Interviewer: The target is a helix-turn-helix protein from Acidaminococcaceae, with this sequence: MTKINMKTLTIKQEDRNPNSTESIAYRLNYIIRKRRYTAKEVASLTEDKTRGLKPISPATISLYINGKSAPNHSYTRRLARVLNVDPSWLSCDLPFDWINKPKQTPEVTELIEIYGRLNVKMQKNIMETARIAIAAMQNETNDKKNTDR

The starting antibody Fv is: VH: DVQLQESGPSLVKPSQTLSLTCSVTGDSISLGAWSWIRKFPGNRLEYMGYVNPQGITNYNPSLKSRISITRDTSKNQYYLDLNSVTTEDTATYYCANEDPTYWGQGTLVTVSA VL: DIVLTQSPATLSVTPGNSVSLSCRASQSVGYELHWYQQKSHESPRLLIKYASQRTSGIPSRFRGRGRGTRFRLSINSVETEDFGMYFCQQDRSLLLTFGGGTKLEIK

Here is the predicted structure of the unmutated complex.
């Protein structure tokens, strides 16, 4: 039943650590509080009558926040939709500080589409180039650091 | 990058309603929570309340039923109304995002006869 | 309501010396205690989030620590730019609260 979907998924112990930014428990509590929701409000918003989805109960959300249980993939996506975050962010597949990445510009949308059409080798090359560019920008803002060695 | 700017009168008479507007750029107010915070002349900060992404509000009990926070998502603005002001409401009023990490510059509102 | 009590109210220090500011919560806030700096005529600036995490661009001379009800902000080797007001803030509750502040001033 629903237990199988929530408990048989490969859930890392880190997903339950409410003191780690790299856990679903921490991130879920963080974003619920940041958005100024109560657990009851979030629970009611997870209902989707057009798909026949009953709300995730406030008690279940409390278990997730306290690290006593973790949401499965389906529940994670429903919670992410309600909380207006990327599901990959909530599941800790993205860095914590990417919570507010812009997604609405036409250029960012096109970049995502281009990336999705690339094979894995070209995707790696694009990511390498992007990482080098970010590092170069950060070094320029830091100017020349005097590093005596 | 998110920017917030307060606007409204700098002088309000006792018993009137203090009305302020926060204009937000760089983010949609419908996607996050937004706050009003004030600083009194003695450097004390008071969190006044918020409006969440569903338009649900919650207010500092010390302000009782005098406070109203509303929003207009089409203008990307949210508002503070504080009714029945007294000289004790003289403060610098800030709008701020949900952390809060982004604050407006603040607007001094003086309540005086 | 979660009350935050800051001490001392005023702290006079000669630049180059180190100081420690206290914040006490009336009930546990876990690690959900944050520190702000506010200089004259400026908006508050977030220094430390979650008791100990410096925000981007905050010098390493600022250190936060604590858990539950007792928190401290340390400033090693105070610089002239550090003078101003310091506030702790909790977000364990939906309605945030601030401490009464500590004024850091030149001795």
């Amino acid at each position: 039943m629903t237990k199988i979907n929530m408990k048989t998924l490969t859930i890392k112990q880190e997903d339950r650590n409410p003191n780690s930014t790299e856990s679903i428990a921490y991130r879920l509590n963080y974003i619920i509080r940041k958005r100024r929701y109560t657990a009851k409000e979030v629970a009611s918003l997870t209902e989707d009558k057009t798909r026949g989805l009953k709300p995730i109960s406030p008690a279940t959300i409390s278990l997730y926040i306290n690290g006593k249980s973790a949401p499965n993939h389906s529940y994670t996506r429903r919670l992410a939709r309600v909380l207006n975050v990327d599901p990959s962010w909530l599941s800790c597949d993205l860095p914590f500080d990417w919570i507010n990445k812009p997604k609405q510009t036409p250029e960012v949308t096109e970049l995502i589409e281009i990336y999705g059409r690339l094979n894995v080798k070209m995707q790696k090359n694009i990511m390498e180039t992007a990482r080098i560019a970010i590092a170069a920008m950060q070094n320029e803002t830091n100017d020349k650091k005097n590093t005596d060695r | 990058d998110v920017q917030l700017q307060e606007s409204g009168p700098s002088l309000v008479k006792p018993s009137q309603t203090l009305s302020l507007t926060c204009s937000v750029t760089g983010d949609s107010i419908s996607l996050g929570a937004w706050s009003w915070i004030r600083k009194f002349p003695g450097n004390r900060l008071e969190y006044m309340g918020y409006v969440n992404p569903q338009g649900i509000t919650n207010y500092n009990p010390s302000l009782k039923s005098r406070i109203s926070i509303t929003r207009d998502t089409s203008k990307n603005q949210y508002y503070l109304d504080l009714n029945s002001v007294t000289t004790e409401d003289t403060a610098t009023y800030y709008c701020a995002n949900e952390d809060p990490t982004y604050w407006g510059q603040g607007t001094l509102v003086t309540v005086s006869a | 309501d979660i009350v935050l009590t800051q001490s001392p109210a005023t702290l006079s220090v000669t630049p180059g010396n180190s100081v420690s500011l206290s914040c006490r919560a009336s009930q546990s806030v876990g690690y959900e205690l944050h520190w702000y700096q506010q200089k004259s005529h400026e908006s508050p600036r977030l220094l430390i989030k979650y008791a100990s995490q410096r925000t981007s661009g905050i010098p390493s001379r600022f250190r936060g620590r604590g858990r539950g009800t007792r928190f401290r902000l340390s400033i090693n080797s105070v610089e002239t730019e550090d003078f101003g007001m310091y506030f702790c803030q909790q977000d364990r509750s939906l309605l945030l609260t601030f401490g009464g502040g500590t004024k850091l001033e030149i001795k």

Designer: Every structure and outcome here is a computed prediction, and none is a laboratory measurement.

Interviewer: Numbering sequentially along each chain, what does heavy p.Pro53Leu do in CDR-H2?

Designer: Predicted affinity falls, so the starting design remains the running best. Leucine rests against target Arg35 and Tyr37, as proline does, and new polar contacts even appear elsewhere. The contacts don't explain the loss, though proline's rigid ring may help shape the loop.

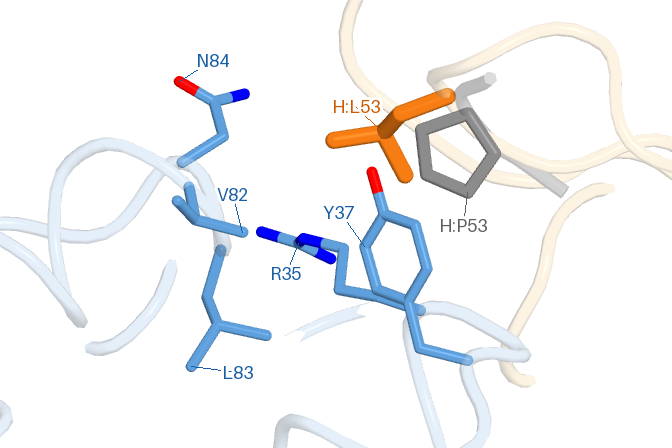
Heavy p.Pro53Leu, with the old side chain in gray, the new one in orange, and target residues including Arg35 and Tyr37 in blue. In every panel, a dashed line is a polar contact in that particular model; the text counts only contacts that most of the models share.

Interviewer: What about heavy p.Leu31Gln, in CDR-H1?

Designer: This mutant also lowers predicted affinity. Leucine only grazes target Arg35 and Asn84, whereas glutamine hydrogen-bonds to Asn84. The light chain gains contacts, but heavy Asn52 loses its packing against target Tyr37. An exposed hydrogen bond may earn little, since water offers the same.

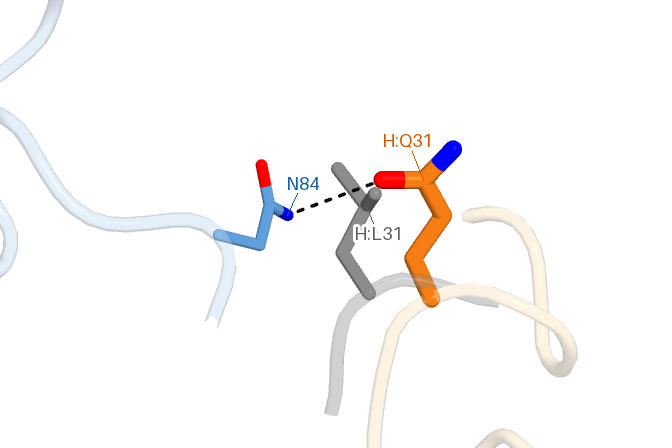
Heavy p.Leu31Gln beside target Asn84.

Interviewer: How does light p.Tyr50Leu fare in CDR-L2?

Designer: Predicted affinity rises, and this mutant becomes the running best. Tyrosine lies against target Tyr30, while leucine meets target Tyr26 and Phe96, which suggests that a compact hydrophobic side chain suits this aromatic patch. The backbone of light Leu94 also gains a hydrogen bond to target Arg36, which may contribute.

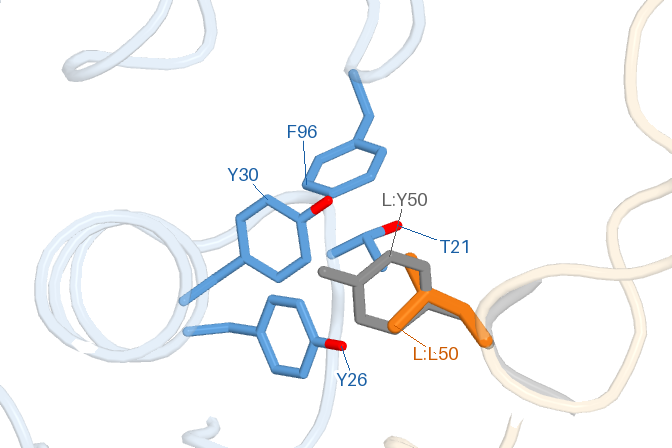
Light p.Tyr50Leu near target Tyr26, Tyr30 and Phe96, with the old binder overlaid on the new pose.

Interviewer: With that leucine carried forward, what does heavy p.Pro53Leu do?

Designer: Again predicted affinity falls. The new leucine keeps proline's contact with target Arg35 but gives up target Tyr37. A backbone hydrogen bond from heavy Leu31 to target Asn84 appears, and light Leu94 reaches target Tyr37, but these apparently don't compensate.

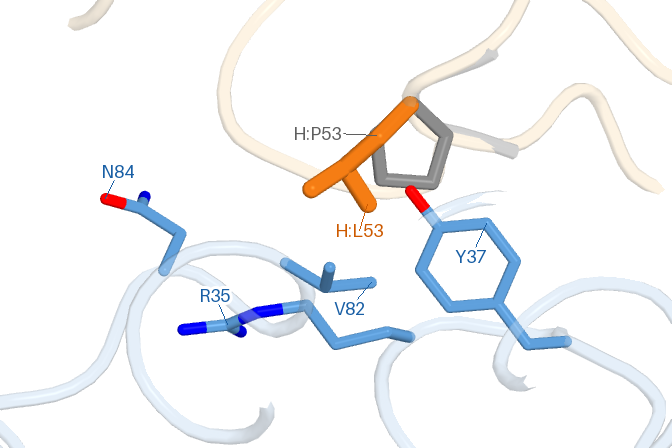
Heavy p.Pro53Leu near target Arg35 and Tyr37, with the old binder overlaid on the new pose.

Interviewer: And light p.Asp91Val, in CDR-L3?

Designer: Predicted affinity holds about level, and the mutation isn't kept. Aspartate forms a salt bridge with target Lys34, while valine merely brushes target Arg33. Heavy Asp99 loses its backbone hydrogen bond to that lysine, but heavy Glu98 gains a salt bridge to it, so one acid may be covering for another.

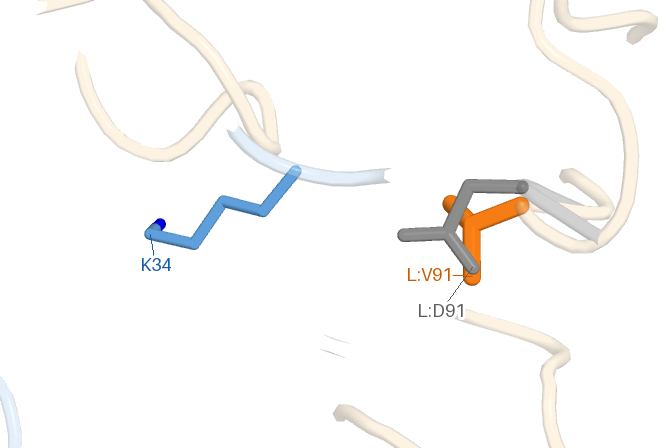
Light p.Asp91Val beside target Lys34.

Interviewer: What happens with heavy p.Ala33Tyr, in CDR-H1?

Designer: Predicted affinity falls sharply. Alanine's methyl group nestles against target Arg35 and Arg36. The mutant can't be placed reliably on the target, so its contacts are unknown, but a plausible reading is that an aromatic ring has no room here.

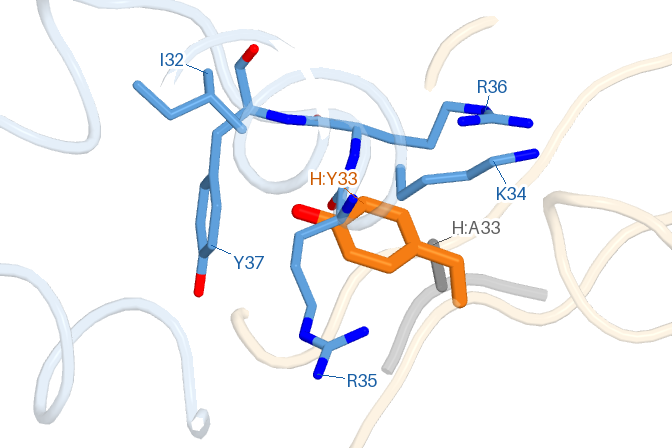
Heavy p.Ala33Tyr near target Arg35 and Arg36, with the mutant overlaid on the earlier design's pose.

Interviewer: What does light p.Leu94Glu do in CDR-L3?

Designer: It brings a large fall in predicted affinity. Leucine lies against target Arg36 and hydrogen-bonds to it through the backbone, whereas glutamate hardly reaches it. Light Leu96 also loses that arginine, and heavy Asp99 loses its backbone bond to target Lys34. Opposite charges can attract, but this side of the arginine seems to need nonpolar packing more.

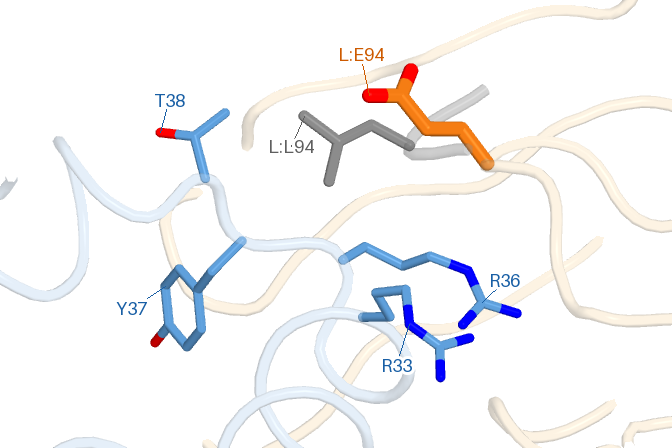
Light p.Leu94Glu with target Arg33, Arg36, Tyr37 and Thr38.

Interviewer: How about heavy p.Tyr50Asn, in CDR-H2?

Designer: Predicted affinity falls below that of the running best. Both side chains touch target Arg36, but with asparagine the binder sits differently: heavy Tyr47 gains a hydrogen bond to that arginine while light Leu94 loses its own. The broad ring probably supports the arginine better than a small amide can.

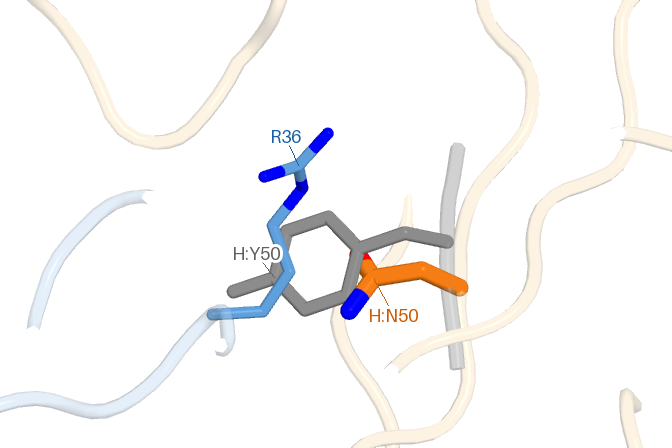
Heavy p.Tyr50Asn beside target Arg36.

Interviewer: What comes of light p.Arg92Glu, in CDR-L3?

Designer: There is no real change in predicted affinity, so arginine stays. It makes a backbone hydrogen bond to target Arg33 but also brings two positive charges close together. Glutamate removes that repulsion and nearly all the contact. Heavy Leu31 gains backbone bonds to target Arg35 and Asn84, while light Leu50 loses target Phe96 and light Leu94 loses its bond to target Arg36. The gains and losses may cancel.

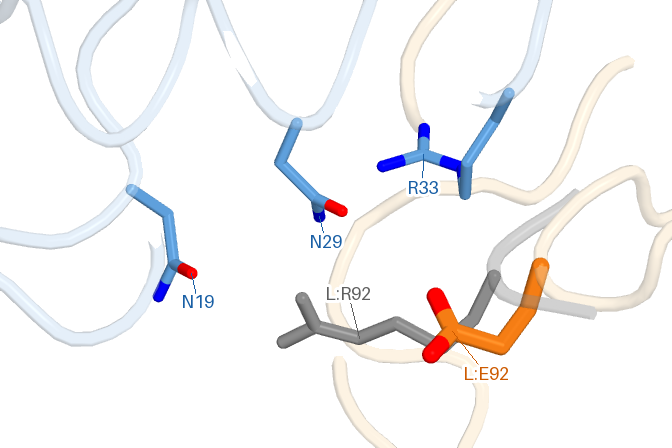
Light p.Arg92Glu with target Asn19, Asn29 and Arg33.

Interviewer: And heavy p.Asn52Trp, in CDR-H2?

Designer: Predicted affinity falls steeply. Asparagine sits against target Arg36 and hydrogen-bonds both to its backbone and to target Glu41. With tryptophan, no dependable arrangement of the complex emerges. The bulky indole presumably can't fit the space or reproduce the amide's bonds.

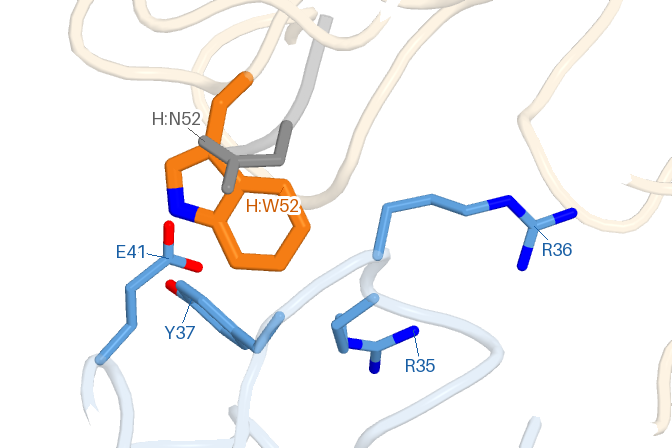
Heavy p.Asn52Trp near target Arg36, Tyr37 and Glu41, with the mutant overlaid on the earlier design's pose.

Interviewer: What does heavy p.Ala33Asp do in CDR-H1?

Designer: Here too the fall in predicted affinity is large. Alanine's packing against target Arg35 and Arg36 gives way to a complex too uncertain to read. Since tyrosine and aspartate both fare badly, the position probably needs something small and nonpolar, even with arginines nearby.

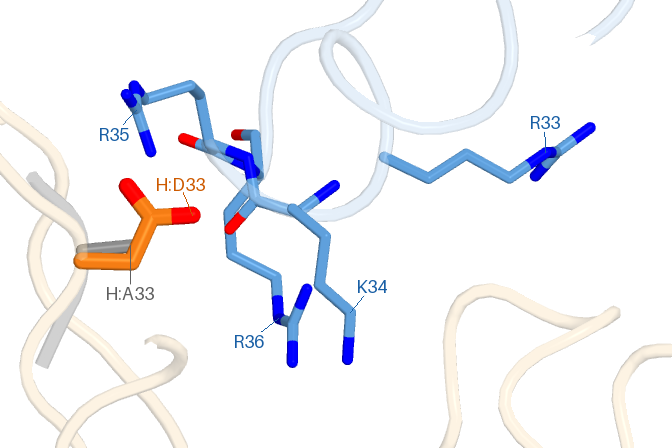
Heavy p.Ala33Asp near target Lys34, Arg35 and Arg36, with the mutant overlaid on the earlier design's pose.

Interviewer: What about heavy p.Gly32Tyr, in the same loop?

Designer: Predicted affinity rises, making this the running best, with light Leu50 retained. Glycine scarcely touches target Arg35, whereas tyrosine packs against it, and no other contacts change. The ring likely supplies a surface for the arginine's long side chain that glycine cannot offer.

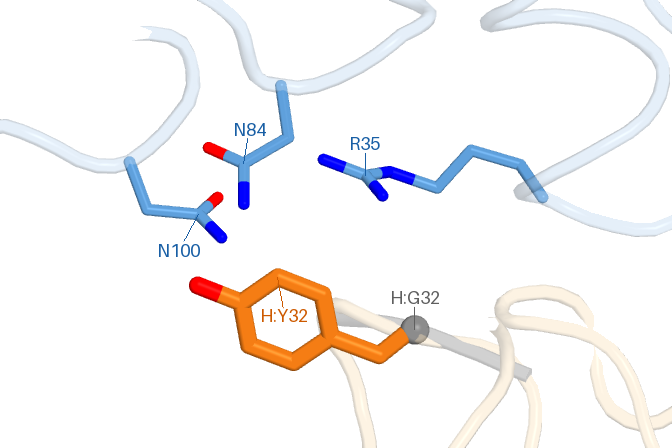
Heavy p.Gly32Tyr with target Arg35, Asn84 and Asn100.

Interviewer: On that background, how does heavy p.Pro53Leu fare?

Designer: Once more, predicted affinity falls. Either residue contacts target Arg35 and Tyr37, and the mutant adds a backbone bond from heavy Leu31 to target Asn84, so the contacts offer no explanation. A loss on every background tried suggests that proline's shape or rigidity matters.

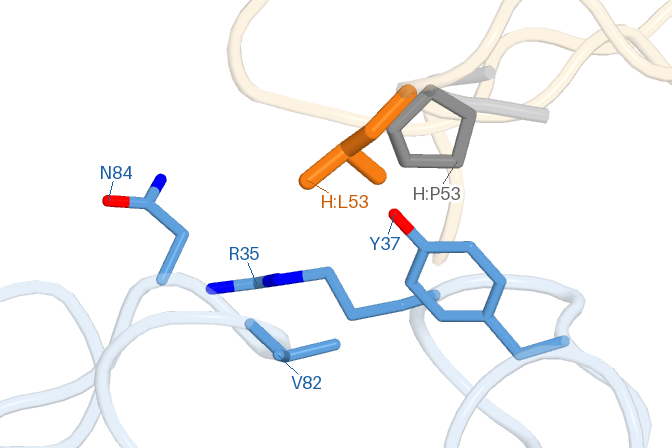
Heavy p.Pro53Leu with target Arg35, Tyr37, Val82 and Asn84.

Interviewer: What happens with heavy p.Gln54His, in CDR-H2?

Designer: Predicted affinity is essentially unchanged, and glutamine stays. It leans on target Tyr37 and Leu45, while histidine keeps the Leu45 contact and hydrogen-bonds to Tyr37. The binder also shifts, and light Asp91 loses its salt bridge with target Lys34, perhaps offsetting the new bond.

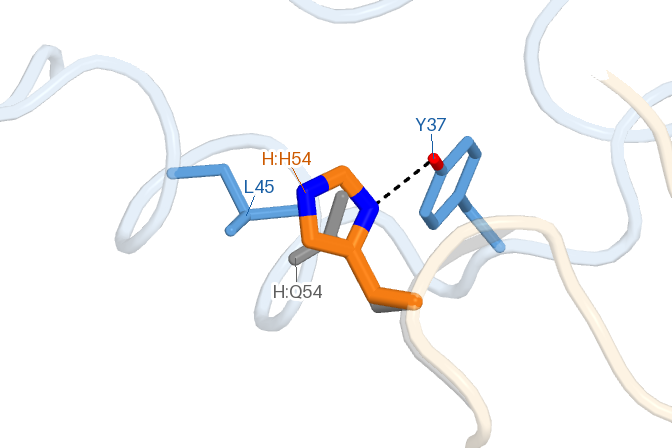
Heavy p.Gln54His near target Tyr37 and Leu45, with the old binder overlaid on the new pose.

Interviewer: And heavy p.Ser28Leu, in CDR-H1?

Designer: It leaves predicted affinity about where it is, and isn't carried forward. Neither residue makes a lasting contact with the target, so the added hydrophobic surface seems to have no partner.

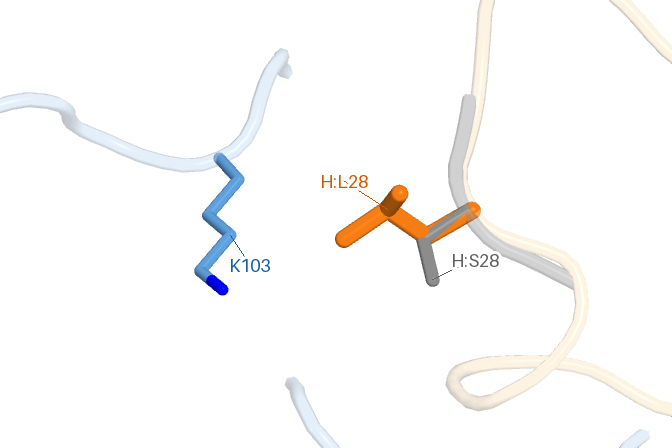
Heavy p.Ser28Leu and target Lys103, with the old binder overlaid on the new pose.

Interviewer: Which design comes out best overall?

Designer: The one carrying light p.Tyr50Leu + heavy p.Gly32Tyr. Its predicted affinity is far above the starting design's, though confidence in the modelled interface is only moderate. Its sequence is: VH: DVQLQESGPSLVKPSQTLSLTCSVTGDSISLYAWSWIRKFPGNRLEYMGYVNPQGITNYNPSLKSRISITRDTSKNQYYLDLNSVTTEDTATYYCANEDPTYWGQGTLVTVSA VL: DIVLTQSPATLSVTPGNSVSLSCRASQSVGYELHWYQQKSHESPRLLIKLASQRTSGIPSRFRGRGRGTRFRLSINSVETEDFGMYFCQQDRSLLLTFGGGTKLEIK

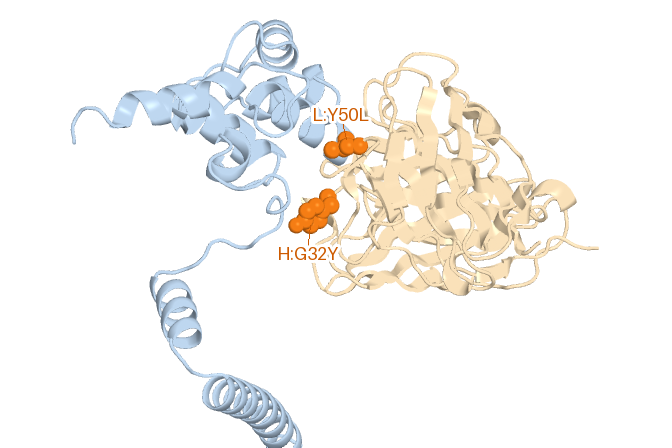
The whole final complex, with the target in pale blue, the binder in pale orange, and light Leu50 and heavy Tyr32 as orange spheres.

Interviewer: What does this target want from a binder?

Designer: The predictions favor a close fit around the target's stretch from Lys34 to Tyr37. Target Arg35 takes an aromatic ring at heavy position 32, proline at heavy 53 and a salt bridge from heavy Glu98. Target Arg36 takes the ring of heavy Tyr50, the nonpolar side chains of light Leu94 and Leu96, and the small amide of heavy Asn52, which also bonds to target Glu41. Heavy Ala33 touches both arginines and appears best left tiny.

Around that core, heavy Asp99 and light Asp91 pair with target Lys34, light Glu32 with target Arg33, and light Lys49 with target Asp97. Near target Phe96, leucine is favored over tyrosine at light 50. Heavy 28 and 54 and light 91 and 92 tolerate the mutations tried, without gain.

The predictions disfavor bulk at heavy 33 or 52, leucine at heavy 53, and amides in place of heavy Leu31 or Tyr50. They also disfavor acids at heavy 33 or light 94: although this patch of the target is positively charged, trading nonpolar packing for negative charge at those positions sharply lowers predicted affinity.